Researcher: The surface this nanobody covers is a mostly helical patch of D-alanyl carrier protein from Niallia, where acidic side chains border hydrophobic ones.

The target is: MDFKEKVLQVIAEVCQDDVVKEELDLDLFDSGIIDSFGTVELLFQFDDQLNITVPITEFDRDTWNTPNAIVDRLNELK

The starting binder is: EVQLLESGGGEVQPGGSLRLSCAASGFTISDYRTSWYRQAPGKQREWVSTINKRGLILYAESVKGRFTISRDNAKNTLYLQMSSLRAEDTAVYYCAKALGPGYLLFNPDNLYWGQGTLVTVKP

Co-folded model of the target and the binder:
């Protein structure tokens, strides 16, 4: 499974919704698919499953708001 | 058998400090996400803080800056250092272990639970 596919799978698992694998530019926060608790879970799952530690000060719901944006941000950090 | 035994609860004045301990057995504490939760009378159990196997730590906003989670791998023990305690911190505090990396923190069925230790912040 390539890196993008791994990231999308993690997002889908946290959101409990496979739409995130299909609508890659859907705003996950404005749509209500993810909330603040889901954000905490994402940060742990990125570290646990992908070995990427996202600094909490870098996470921003305006620039980490879509599946594509999250993939791009994680590529910059890996 | 997985077991989690909390201790260190008690009565404390506002602004005081307590250190909670959670002795783990049946698993290696550093191999799993381990967490503190609390439940105030008449309220739902709420997440307080988690540390994962790689050492990533996150806190609930209500306790950030006042509480510190840590672990001692040699003693297989999780800790919660609480300071600047307020009346709203009065609760039974629970230690919890996640079943594995794919299990969600906010689903209580995904966790092994301790029996809890009571913290009372008096006026």
């Amino acid at each position: 499974m390539d890196f993008k596919e791994k990231v999308l799978q993690v997002i889908a698992e946290v959101c409990q919704d496979d739409v995130v694998k299909e609508e890659l530019d859907l705003d996950l926060f404005d749509s209500g698919i993810i909330d603040s608790f889901g954000t905490v879970e994402l940060l742990f799952q990125f570290d646990d499953q992908l070995n990427i530690t996202v600094p909490i000060t870098e996470f921003d719901r305006d620039t980490w708001n879509t599946p594509n944006a999250i993939v791009d941000r994680l590529n910059e950090l890996k | 058998e997985v077991q989690l035994l909390e201790s260190g609860g008690g009565e404390v004045q506002p602004g005081g400090s307590l250190r909670l301990s959670c002795a783990a057995s049946g698993f290696t504490i550093s191999d799993y996400r381990t967490s503190w939760y609390r439940q105030a009378p008449g309220k739902q159990r709420e997440w307080v803080s988690t540390i994962n196997k790689r050492g990533l730590i996150l806190y609930a906003e209500s306790v950030k800056g006042r509480f510190t989670i840590s672990r001692d791998n040699a003693k297989n023990t999780l800790y919660l250092q609480m300071s600047s305690l307020r009346a709203e911190d009065t609760a039974v505090y629970y230690c919890a272990k996640a079943l594995g990396p794919g299990y969600l923190l906010f689903n209580p069925d995904n966790l092994y639970w301790g029996q809890g230790t009571l913290v009372t912040v008096k006026p």

Modeller: Every structure and outcome here is computed, not measured. Numbering is sequential along each chain, not an antibody scheme. The binder's CDR loops gather around target F44 and the acids E41, D47 and D48.

Researcher: Should L58→M in CDR2 and Y103→F in CDR3 go into affinity maturation?

Modeller: Yes; predicted binding improves, making this the current lead. M58 keeps target V40, L43 and F44 but loses I56. F103 gains a backbone hydrogen bond to target Q45, and binder F106 reaches target V40. Neither replacement can be credited alone.

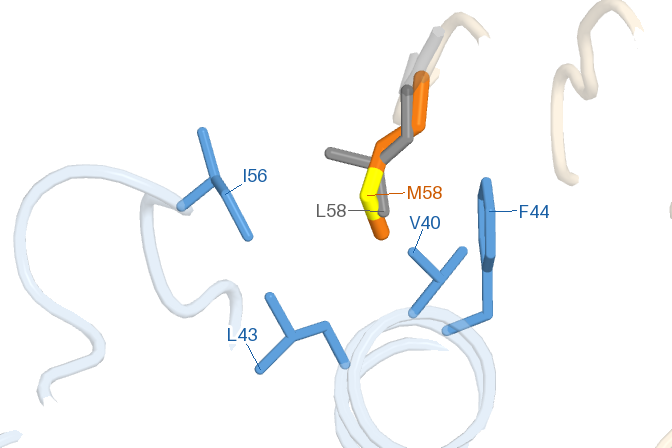
L58→M beside target V40, L43, F44 and I56, with the old side chain gray, the new orange and target residues blue. In every panel, a dashed line is a polar contact in that particular model; the discussion ignores those that don't recur across predictions.

Researcher: What is your verdict on R33→I in CDR1 with L105→I in CDR3?

Modeller: Unfavourable; modelled binding drops. Uncharged I33 cannot keep arginine's salt bridges to target E41 and D48, and binder N52 loses its hydrogen bond to D48. I105 retains leucine's contacts.

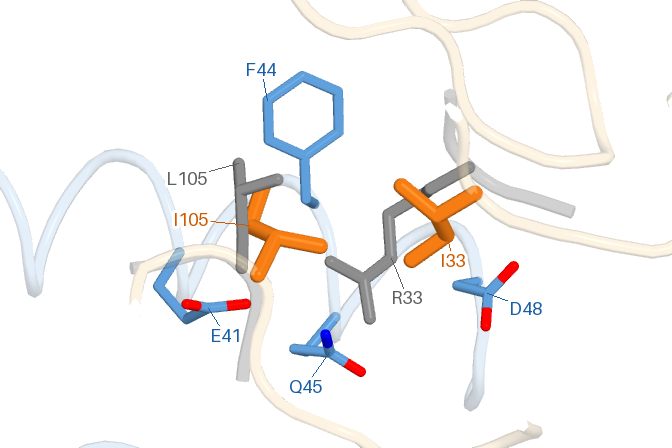
R33→I and L105→I near target E41, F44 and D48.

Researcher: How does R33→I alone change engagement?

Modeller: It weakens predicted engagement. The same salt bridges and hydrogen bond disappear, suggesting that this lead depends on polar partners for those target acids.

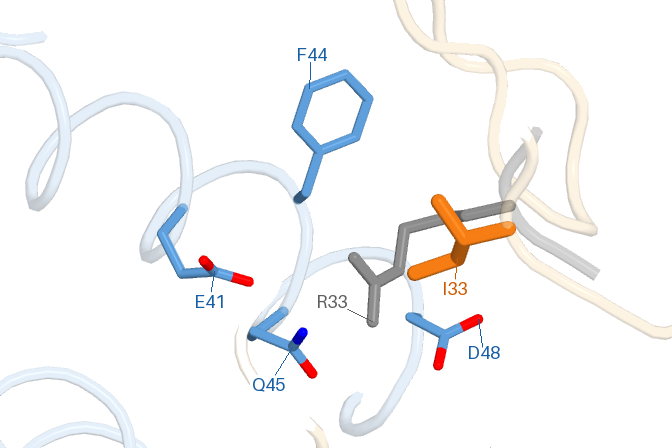
R33→I near target E41, F44 and D48.

Researcher: Should R33→I go forward with P101→V in CDR3?

Modeller: No; the pair is predicted to undermine binding. Both salt bridges vanish again, and V101, like the proline, makes no lasting target contact.

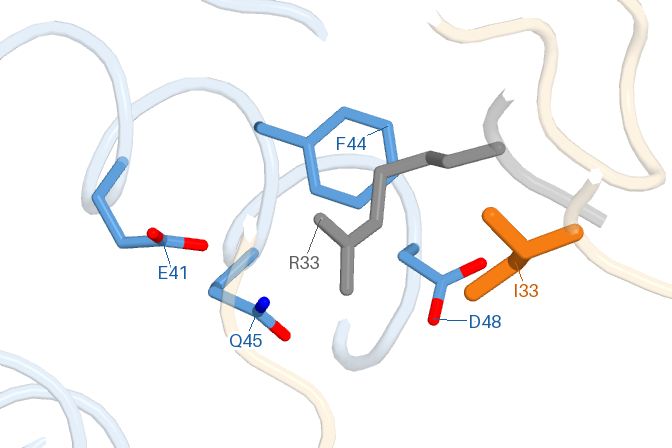
R33→I beside target E41, F44, Q45 and D48.

Researcher: How do you judge P101→V with F103→A?

Modeller: Favourable; computed binding rises, and both are kept. V101 now rests against target D48 and Q49, although binder R33 loses its bridge to target E41. A103 preserves the backbone bond to target Q45, which needs no aromatic ring.

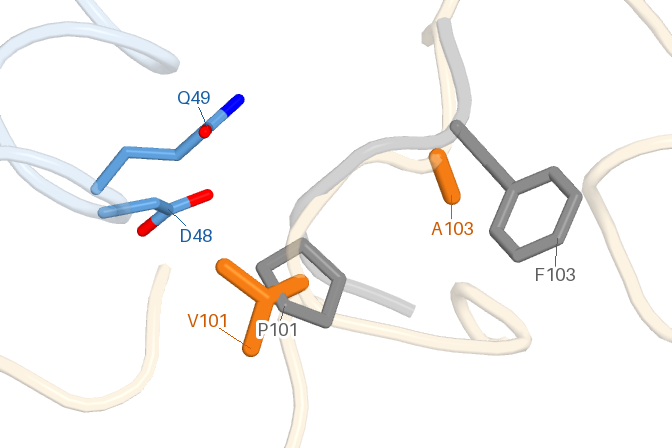
P101→V and F103→A with target D48 and Q49.

Researcher: What does L105→I alone do?

Modeller: It strengthens modelled engagement and joins the current lead. Both residues touch target E41 and F44 and bond to E41 through their backbone, so the contacts don't explain the gain.

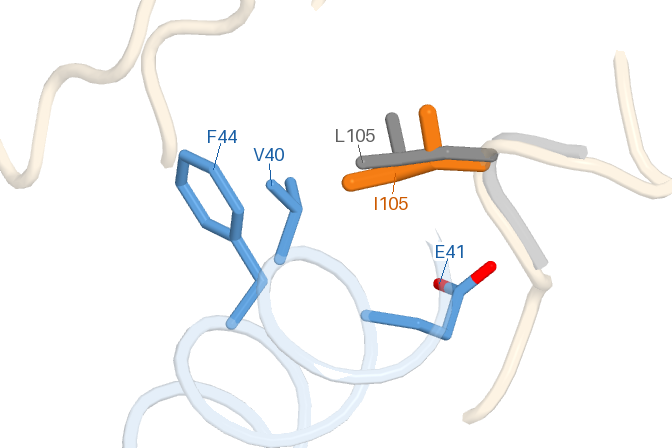
L105→I near target V40, E41 and F44.

Researcher: Should N52→S and M58→V, both in CDR2, advance?

Modeller: No; expected binding falls. S52 hydrogen-bonds to target D47 but no longer D48, and the shorter V58 loses target L43. Binder K53 picks up target D48, while binder R54 loses its salt bridge to D47.

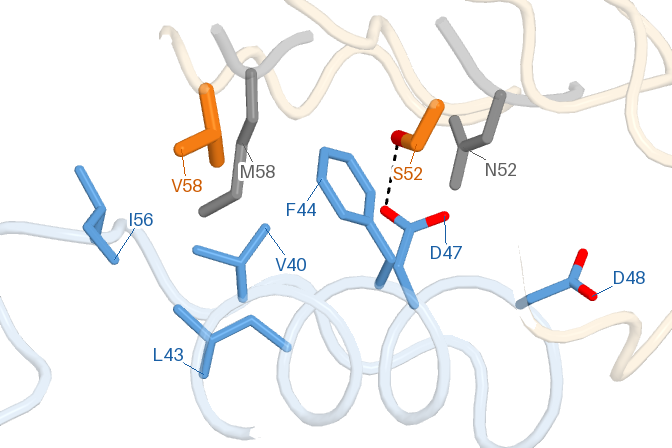
N52→S and M58→V near target L43, F44, D47 and D48.

Researcher: Your verdict on T50→E with I57→V in CDR2?

Modeller: Strongly unfavourable; predicted binding falls sharply. The binder cannot be placed reliably, so its new contacts are unknown. T50 lies against target F44, where burying a carboxylate near an acidic surface may be costly.

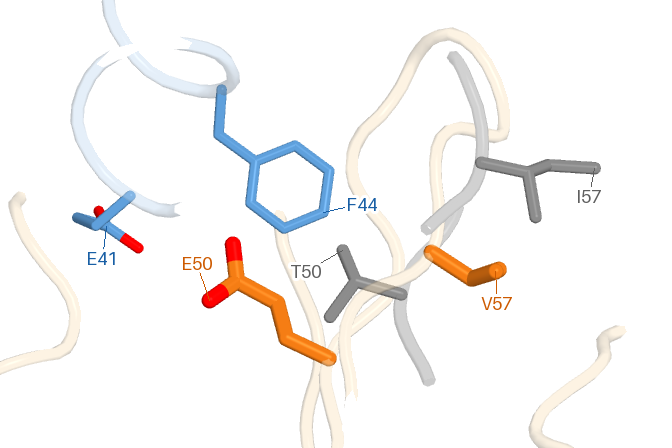
T50→E and I57→V with target E41 and F44.

Researcher: How do I57→F and I105→S affect engagement?

Modeller: They greatly weaken it in the prediction. Binder residue 57 still only grazes target F44. S105 keeps its backbone bond but stops packing against target E41 and F44, so lost hydrophobic cover is a likely cause.

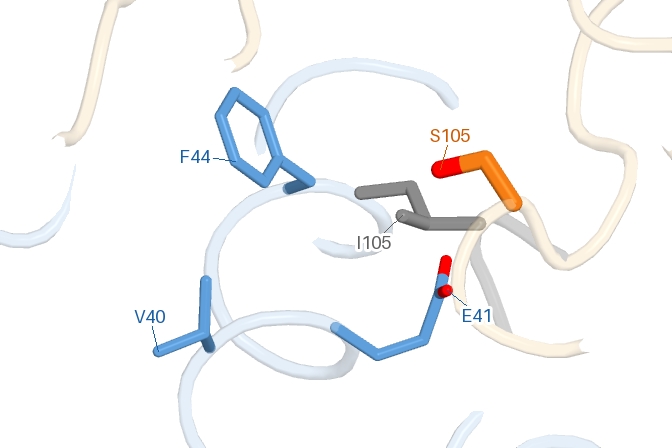
I105→S near target V40, E41 and F44.

Researcher: Should R33→I and N52→S go in together?

Modeller: Yes; predicted binding improves, and this becomes the current lead. I33 gives up the salt bridge to target D48, but binder K53 now forms one and also bonds to that residue's backbone. S52 adds packing against target D47. Both replacements appeared in losing steps, so context seems decisive, perhaps because K53 takes over arginine's job.

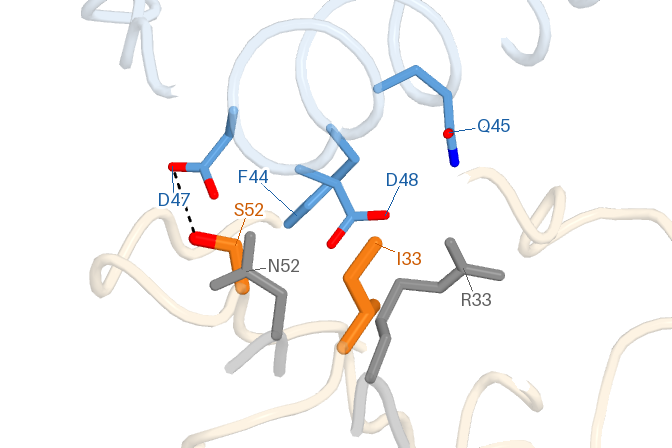
R33→I and N52→S near target F44, D47 and D48.

Researcher: How do you rate S52→N with K53→T in CDR2?

Modeller: Very unfavourable; computed binding drops steeply. Threonine hydrogen-bonds to target D48 but cannot replace lysine's charge, which probably matters with binder R33 gone. N52 loses packing against target D47, and binder R54 loses its bonds to target N51 and T53.

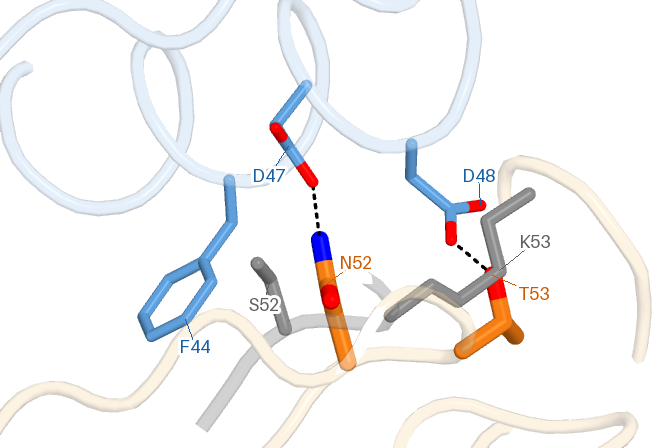
S52→N and K53→T near target F44, D47 and D48.

Researcher: What does S52→N with R54→N do in that loop?

Modeller: It weakens predicted engagement. The shorter N54 bonds to target D47 but no longer reaches the target loop at N51 and T53. Binder K53 also loses part of its hold on target D48.

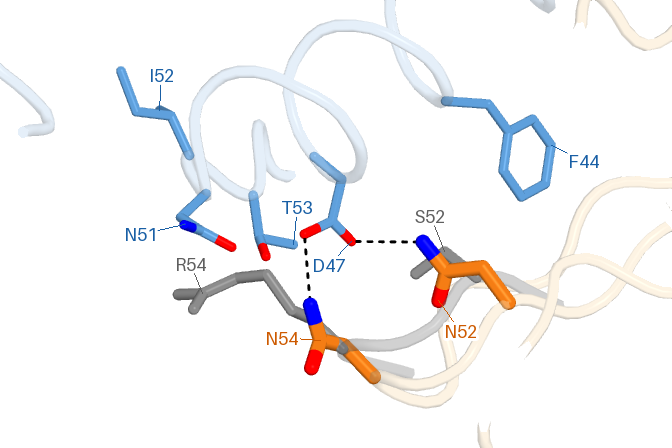
S52→N and R54→N near target D47, N51 and T53.

Researcher: Should T50→R and R54→L be included?

Modeller: No; modelled binding suffers. R50 still touches target F44, but leucine's side chain cannot hydrogen-bond to the target loop. Binder K53 loses its salt bridge, and framework W47 leaves target V40.

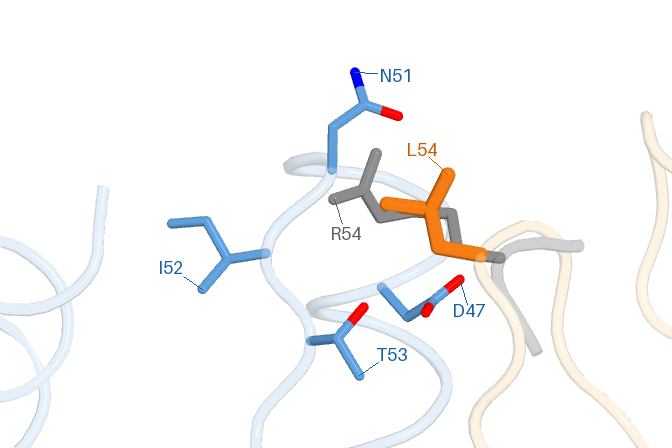
R54→L near target D47, N51 and T53.

Researcher: What is the verdict on L56→I in CDR2?

Modeller: Unfavourable; expected binding goes down. Isoleucine trades target L43 for D47, and binder R54 loses its bond to target N51. Branching nearer the backbone may fit this hydrophobic spot less well.

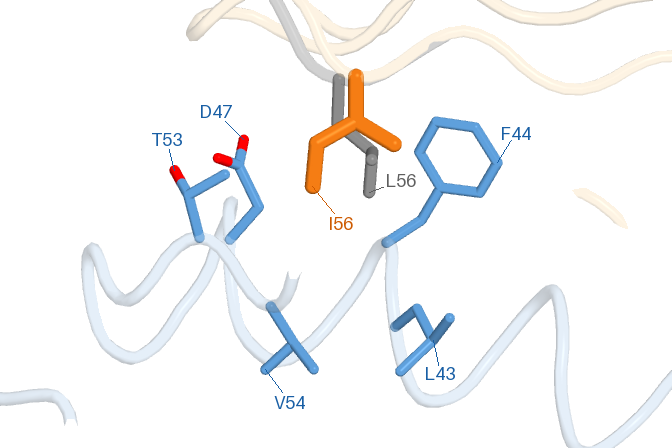
L56→I near target L43, F44, D47 and T53.

Researcher: How do S52→T and L56→F change engagement?

Modeller: Predicted engagement is about unchanged, so the current lead stays. T52 reproduces serine's contacts, and F56 keeps target L43 while adding D47. Binder K53 loses some contact with target D48, so gains and losses may cancel.

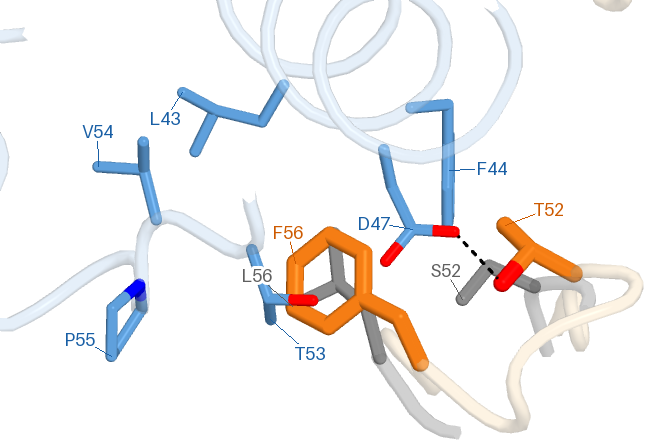
S52→T and L56→F near target L43, F44 and D47.

Researcher: Should M58→L go into maturation?

Modeller: Optional; computed binding is essentially flat, and M58 stays. Either hydrophobic side chain covers target V40, F44 and I56.

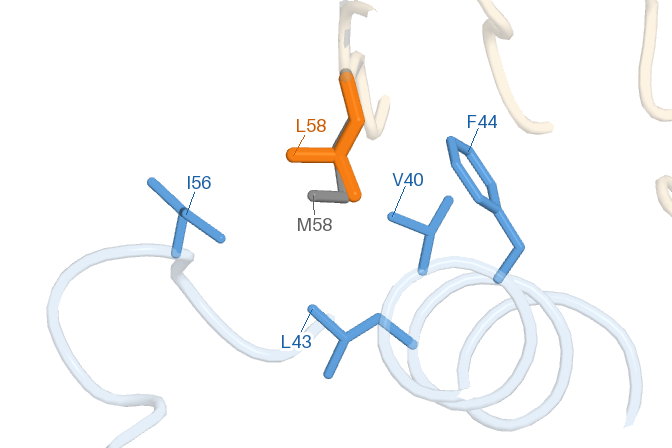
M58→L near target V40, F44 and I56.

Researcher: Your verdict on K53→L with L104→Y in CDR3?

Modeller: Unfavourable; predicted binding declines. Y104 keeps target E41 and Q45 and adds a hydrogen bond to E13, but L53 only brushes target D48. The lost salt bridge plausibly outweighs the new bond.

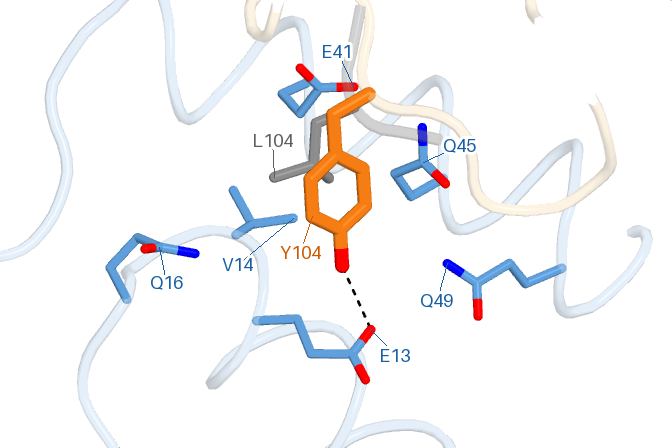
L104→Y near target E13, E41 and Q45.

Researcher: How do G102→Y and L104→N in CDR3 alter engagement?

Modeller: They greatly weaken modelled engagement. Y102 reaches target E13, Q45 and Q49 but loses glycine's backbone bond to D48. N104 gives up leucine's packing on target E41 and Q45, and binder F106 loses its backbone bond to E41. The loop may be sitting less snugly.

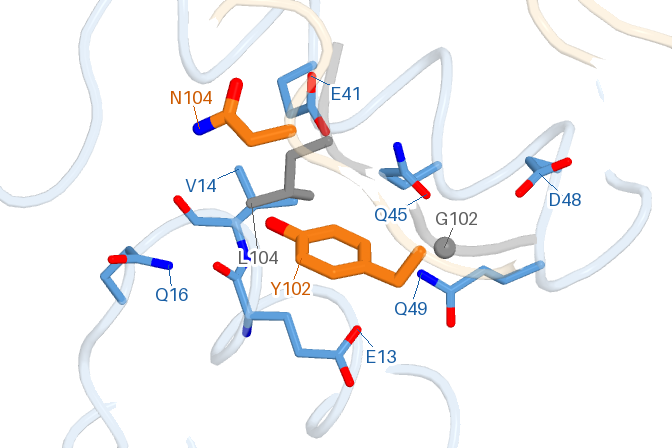
G102→Y and L104→N near target E13, E41, Q45 and D48.

Researcher: Which design is best overall?

Modeller: The one carrying R33→I, N52→S, L58→M, P101→V, Y103→A and L105→I. It is predicted to bind far better than the start, with a confidently modelled interface.

Its sequence is: EVQLLESGGGEVQPGGSLRLSCAASGFTISDYITSWYRQAPGKQREWVSTISKRGLIMYAESVKGRFTISRDNAKNTLYLQMSSLRAEDTAVYYCAKALGVGALIFNPDNLYWGQGTLVTVKP

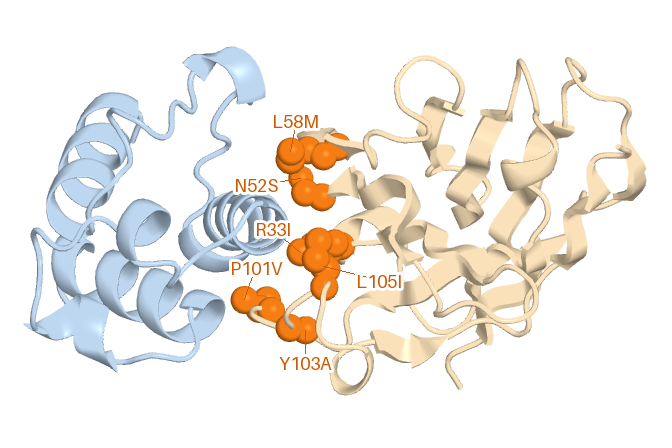
The final complex, with the target pale blue, the binder pale orange and side chains that differ from the start as orange spheres.

Researcher: What does this target want from a binder?

Modeller: The predictions favour hydrophobic cover over target F37, V40, L43 and F44, supplied by binder W47, L56, methionine or leucine at 58, I105 and F106, alongside a small, neutral T50. They favour a positive partner for target D48, either binder R33 or K53 accompanied by I33 and S52, and a long R54 reaching the target loop. In CDR3, they favour backbone bonds to target E41, Q45 and D48, with G102 retained and V101 and L104 providing packing.

They disfavour leaving target D48 without a salt bridge, and isoleucine at binder position 56. Charge at binder position 50, bulk at 102 and small polar residues at 104 or 105 also look risky, though that evidence comes only from paired replacements.